User: How can a nanobody grip a surface where greasy side chains sit among charges and exposed backbone, all needing different partners? The target is a glyoxalase/fosfomycin resistance/dioxygenase domain-containing protein from Holdemania.

Target sequence: MQSMVVFYQCRSLAATDAFYIQQLGLKLWHIQNGCHIYDSGYGYLGFVETDHFELPAYSCISFNCENCAEVDRLYETFKGTEGVRAPQRHPQFAVYSFFIQDPDGYTVEFQKILEEGEQ

Starting nanobody: QVQLQESGGGLVQAGGSLRLSCTTSGFTSGIRMMSWFRQAPGEEREFVGAILTKGGMTYYADSVKGRFTISRDNAKNTFYLQMNSLKTEDTAVYYCAALAYNPDTGRYYDYWGQGTQVTVSS

Expert: It has to cover the nonpolar patches while satisfying the polar groups it takes away from water. All structures and outcomes here are computed rather than measured. Each mutant is made from, and compared with, the best design so far, called the incumbent. Numbering runs sequentially along each chain and follows no antibody scheme.

User: What does changing the binder's methionine 57 to isoleucine do?

Expert: It is predicted to weaken binding greatly. Met57, in CDR2, rests against the target's Phe78 and Thr81, whereas the mutant has no reliable docking arrangement. Both side chains are hydrophobic, so methionine's reach and flexibility may be what matters. The start remains the incumbent.

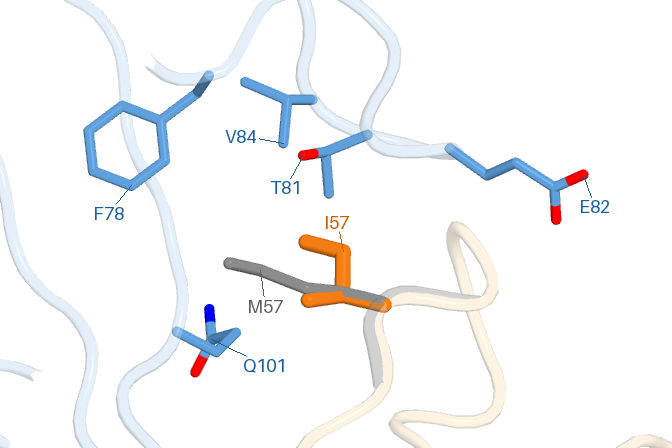
Methionine 57 to isoleucine is overlaid on the earlier pose near target Phe78 and Thr81, with the old side chain gray, the new one orange and target residues blue. Only one of the repeated predictions is pictured each time, with dashes for its possible hydrogen bonds; the discussion ignores those that don't recur across predictions.

User: And aspartate 110 to glycine, in CDR3?

Expert: Computed binding goes down sharply, so Asp110 stays. It forms a salt bridge with the target's Arg11, which glycine cannot do. The mutant cannot be placed with confidence, plausibly because that charge pair helps anchor the complex.

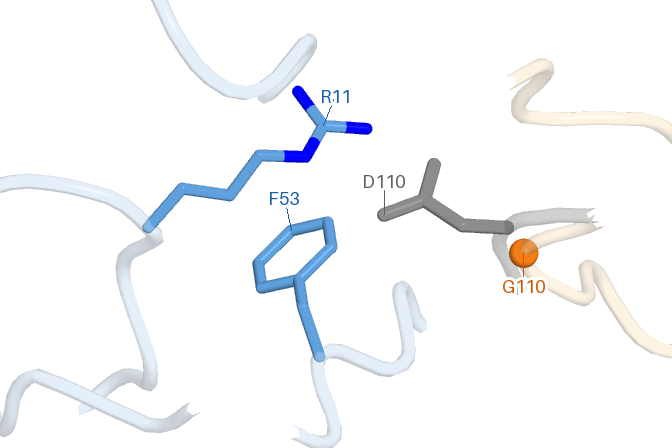
Aspartate 110 to glycine is overlaid on the earlier pose beside target Arg11 and Phe53.

User: What about leucine 52 to threonine, in CDR2?

Expert: This mutant far outperforms the start in silico and becomes the incumbent. Threonine lies against the target's Gln101, as leucine does, and the differences appear elsewhere. Binder Ser35 gains a hydrogen bond to target Arg11 and binder Met57 reaches target Val84, while binder Gly55 loses its backbone hydrogen bond with target Gly83. A smaller, polar side chain may suit the glutamine and let neighbouring residues settle.

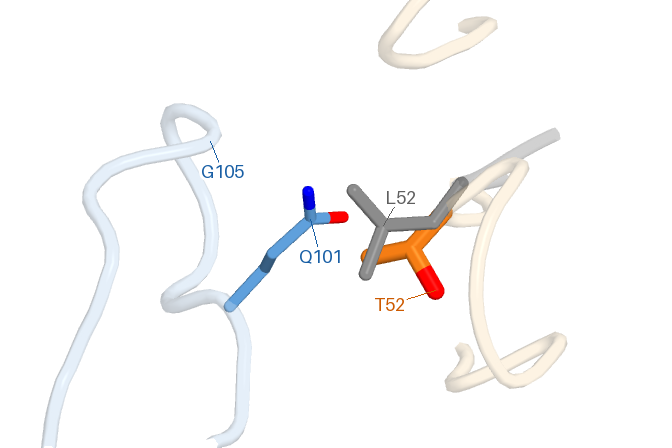
Leucine 52 to threonine is shown with target Gln101 and Gly105.

User: With Thr52 in place, how does aspartate 110 to tryptophan fare?

Expert: It is predicted to be strongly deleterious and is dropped. Tryptophan cannot replace the salt bridge to target Arg11, and no trustworthy complex emerges. Since tiny and bulky replacements both fare badly, the missing negative charge is the likely common cause.

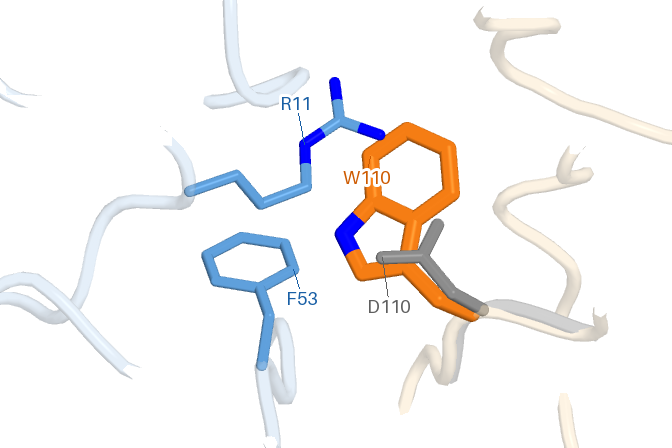
Aspartate 110 to tryptophan is overlaid on the earlier pose near target Arg11 and Phe53.

User: Suppose glycine 55 to leucine comes with tyrosine 59 to proline, both in CDR2?

Expert: The pair is predicted to diminish binding severely and is not kept. In the incumbent, the Gly55 backbone hydrogen-bonds to target Thr81, while Tyr59 lies against target Phe19, Asp102 and Pro103 and hydrogen-bonds to the backbone of target Gln101. The mutant's placement is uncertain. Proline removes the aromatic ring and could distort the backbone, but this mutant cannot separate the two edits.

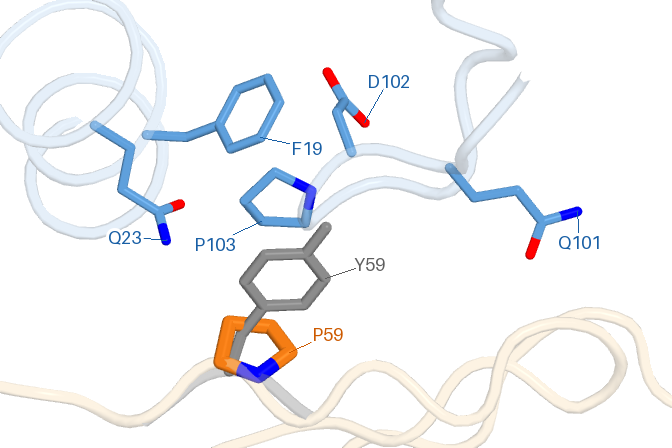
Tyrosine 59 to proline is overlaid on the earlier pose among target Phe19, Gln101, Asp102 and Pro103.

User: And tyrosine 59 to serine alone?

Expert: It underperforms badly in silico, so Tyr59 stays. No dependable pose is found. Serine keeps a hydroxyl, but is probably too short to reach the target's Gln101 backbone or cover its Phe19 and Pro103.

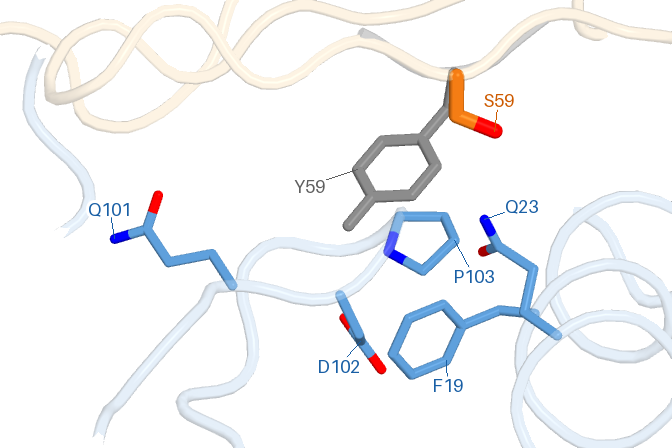
Tyrosine 59 to serine is overlaid on the earlier pose with target Phe19, Gln101 and Pro103.

User: What about glycine 55 to leucine with tyrosine 109 to arginine?

Expert: Together they are predicted to strengthen binding, and both join Thr52 in the incumbent. Binder position 55 trades its backbone bond to target Thr81 for one with Gly83, and the leucine nestles against target Gly83, Ile100 and Gln101. Target Gln101 also gains a hydrogen bond from binder Thr52 and contact with binder Tyr59, though binder Ser35 loses its bond to target Arg11. In CDR3, Tyr109 leans on target Glu54, whereas arginine only grazes that residue and Phe53. The added CDR2 packing is a plausible explanation, but neither edit is isolated.

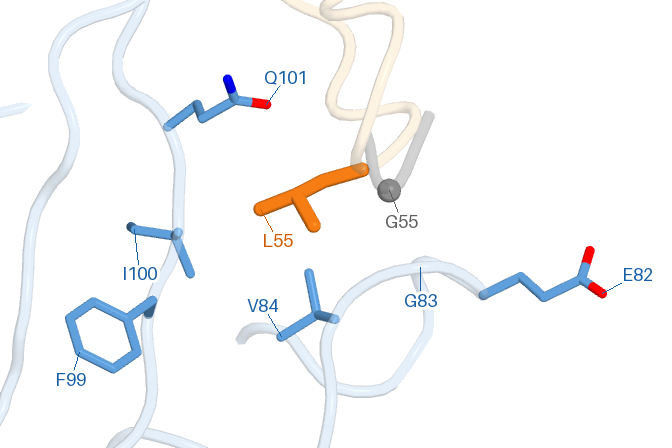
Glycine 55 to leucine is shown with target Gly83, Ile100 and Gln101.

User: What happens on changing arginine 109 to glutamine?

Expert: The edit is predicted to be neutral, and the incumbent keeps Arg109. Either side chain merely brushes target Phe53 and Glu54, which suggests that a positive charge here contributes little.

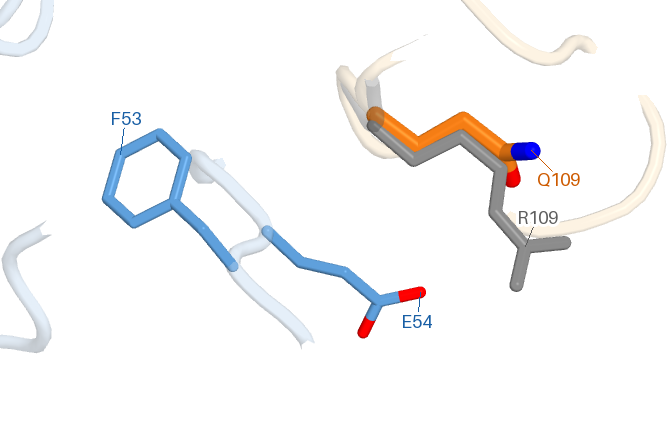
Arginine 109 to glutamine is shown beside target Phe53 and Glu54.

User: How about the binder's methionine 33 to tyrosine plus leucine 55 to threonine?

Expert: Computed binding goes down steeply, and neither edit is retained. Met33, in CDR1, covers target Pro103, Asp104 and Gly105, and binder Leu55 covers the patch around target Ile100. The mutant has no convincing pose. Tyrosine might crowd the first spot or threonine underfill the second.

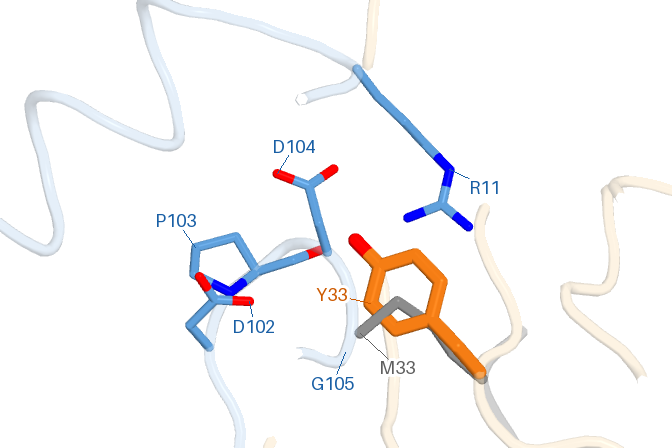
Methionine 33 to tyrosine is overlaid on the earlier pose by target Pro103, Asp104 and Gly105.

User: And arginine 32 to glycine, in CDR1?

Expert: Computed binding is essentially unchanged, and the incumbent stands. Arg32 touches the target's Leu55 and hydrogen-bonds to its Thr107 and Gly105 backbone, while glycine makes no lasting contact. Binder Tyr108 also stops packing against target Leu55. A new salt bridge between binder Arg45 and target Asp51 may compensate, or the Arg32 contacts may be worth little.

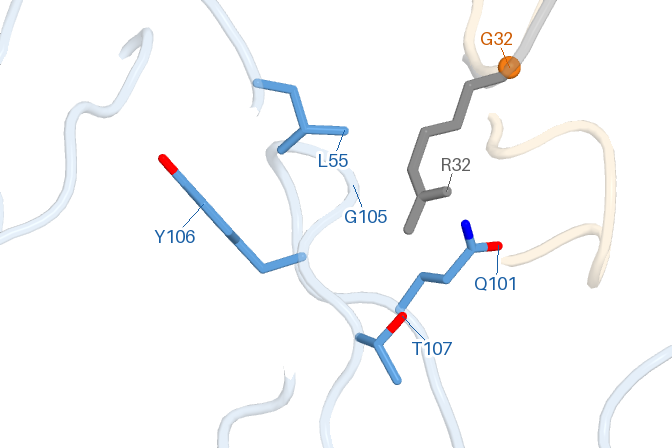
Arginine 32 to glycine is shown with target Leu55, Gly105 and Thr107.

User: What of methionine 33 to alanine with threonine 52 to phenylalanine?

Expert: This mutant underperforms by a wide margin in silico and is set aside. Alanine loses hold of target Pro103, Asp104 and Gly105. Binder Phe52 takes over those contacts and still touches target Gln101, but without threonine's hydrogen bond. Binder Arg32 also loses its bond to target Thr107, and binder Met57 its packing against target Phe78. Covering the same patch from another position appears to be no substitute, although either edit could be responsible.

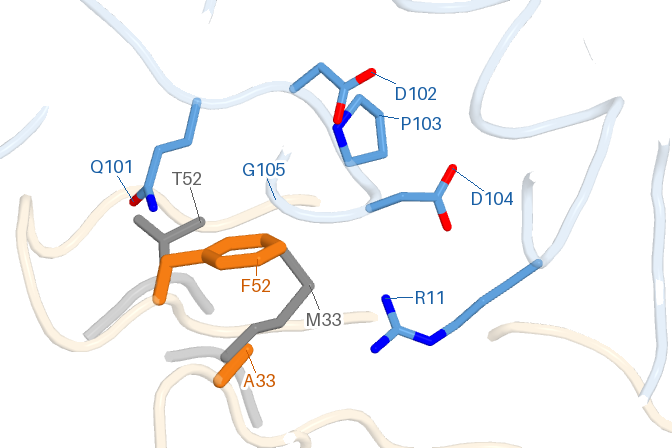
Threonine 52 to phenylalanine and methionine 33 to alanine are shown with target Gln101, Pro103, Asp104 and Gly105.

User: How does glycine 56 to aspartate do, in CDR2?

Expert: It performs about level with the incumbent in silico and is not adopted. Both residues only skim target Thr81. Binder Leu55 loses its backbone bond with target Gly83, so that bond seems dispensable.

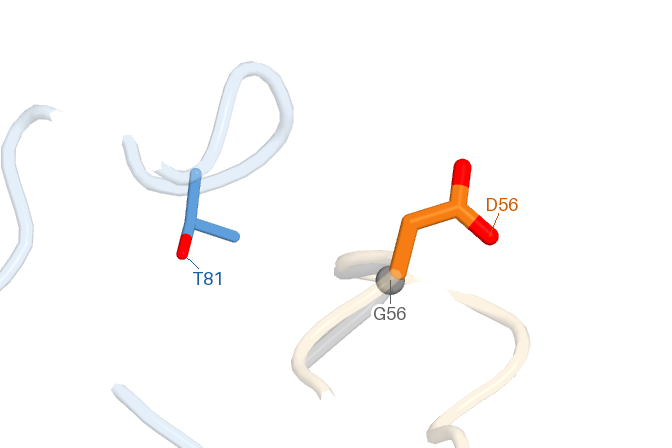
Glycine 56 to aspartate is shown next to target Thr81.

User: And arginine 32 to methionine?

Expert: It is predicted to be neutral, so Arg32 remains. The pose changes, however. In place of arginine's contacts with target Leu55, Gly105 and Thr107, methionine meets target Ala18, Phe19 and Gln23, with a backbone hydrogen bond to Gln22. The tie therefore says little about methionine in the original arrangement.

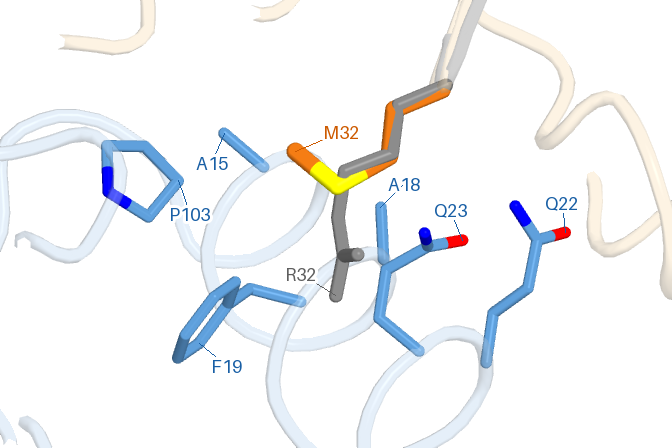
Arginine 32 to methionine is shown near target Ala18, Phe19, Gln22 and Gln23, with the old binder overlaid on the new pose.

User: What about the binder's leucine 55 to glycine with tyrosine 101 to lysine?

Expert: The combination is predicted to weaken binding greatly and is discarded. Glycine gives up leucine's contacts with target Gly83, Ile100 and Gln101 for a backbone bond to Thr81. In CDR3, Tyr101 scarcely meets target Ala57, and lysine finds no stable partner. Target Gln101 loses its bond to binder Thr52 and its packing with Tyr59, and binder Met57 comes off target Thr81, though binder Arg45 gains a salt bridge to target Asp51. A loosened CDR2 could explain the result, but the lysine may contribute.

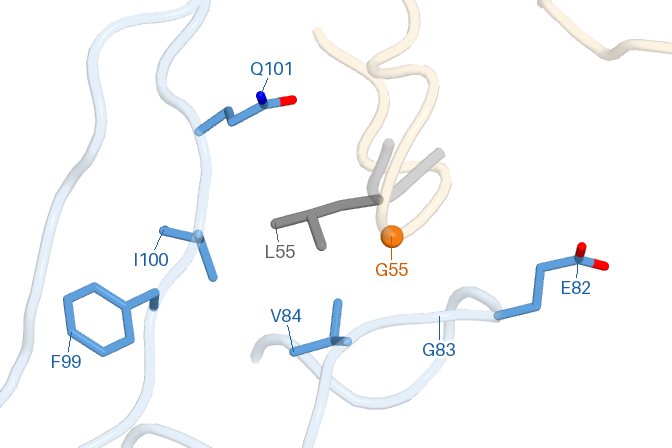
Leucine 55 to glycine is shown with target Gly83, Ile100 and Gln101.

User: And leucine 55 to glycine with methionine 57 to asparagine?

Expert: Computed binding goes down, and the incumbent holds. Gly55 only flanks target Glu82, Gly83 and Val84. Where Met57 fits against target Phe78, Thr81, Val84 and Ile100, the polar asparagine just grazes Phe78 and Val84. Binder Thr52 again loses its bond to target Gln101. Reduced hydrophobic cover is a likely cause, though the contacts do not explain why this loss is milder than the previous one.

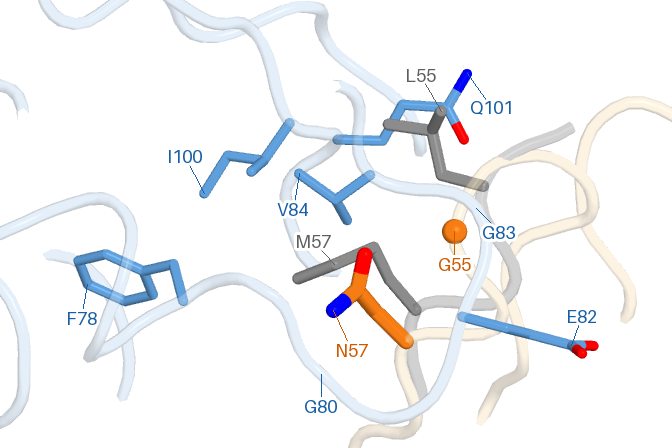
Leucine 55 to glycine and methionine 57 to asparagine are shown with target Phe78, Gly83, Val84 and Ile100.

User: What about serine 35 to methionine with leucine 55 to lysine?

Expert: These edits are predicted to be highly deleterious and are not carried forward. Ser35, in CDR1, lightly touches target Arg11, and binder Leu55 sits against target Ile100. The mutant cannot be positioned reliably. Methionine may crowd the arginine, or lysine may bring a charge onto a partly nonpolar patch.

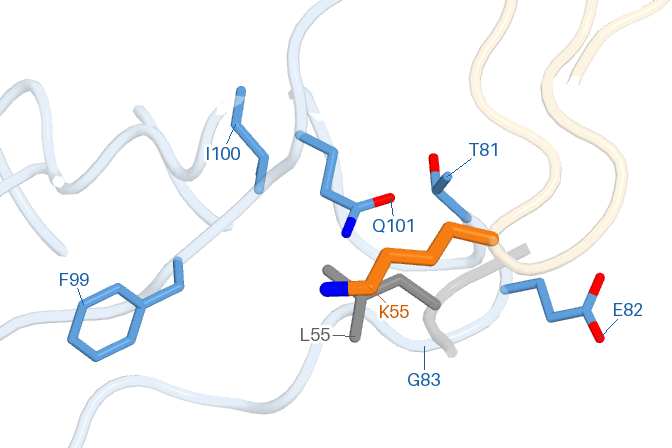
Leucine 55 to lysine is overlaid on the earlier pose near target Gly83, Ile100 and Gln101.

User: Which design ranks highest overall?

Expert: The one carrying leucine 52 to threonine, glycine 55 to leucine and tyrosine 109 to arginine. It far outperforms the start in silico, with a confidently predicted interface.

Its sequence: QVQLQESGGGLVQAGGSLRLSCTTSGFTSGIRMMSWFRQAPGEEREFVGAITTKLGMTYYADSVKGRFTISRDNAKNTFYLQMNSLKTEDTAVYYCAALAYNPDTGRYRDYWGQGTQVTVSS

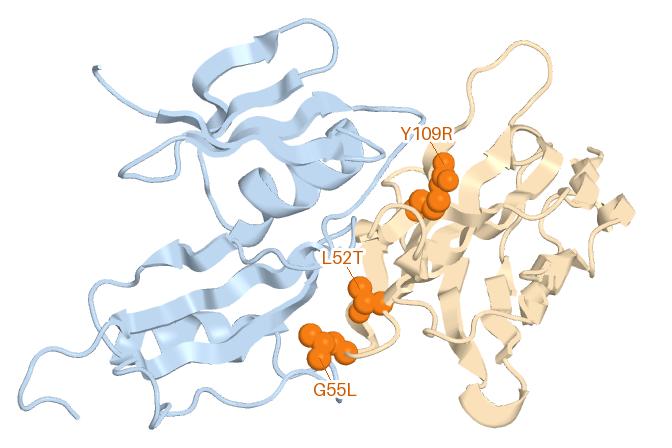
The whole final complex is shown with the target pale blue, the binder pale orange and side chains that differ from the start as orange spheres.

User: So what does this target want from a binder?

Expert: The predictions favor a CDR2 fitted closely around the target's Ile100 and Gln101. That means a small, polar threonine at 52, a flexible, hydrophobic methionine at 57, an aromatic tyrosine at 59 and probably leucine at 55. They also favor a negative charge at binder position 110, facing target Arg11. Binder Met33 over target Pro103 looks valuable, though it, like position 55, is only edited in pairs.

The modelled interface also uses binder positions left unedited: framework Phe37 on target Arg11, Phe47 on target Ser12 and Ala15, and CDR3 Leu99, Arg107 and Tyr108 along the target loop from Phe53 to Ala57. Binder positions 32, 56 and 109 appear more tolerant of change. The predictions argue against removing the charge at 110, losing the ring at 59 or shortening the side chain at 57, and, less certainly, against bulk at 52 and small or polar residues at 55.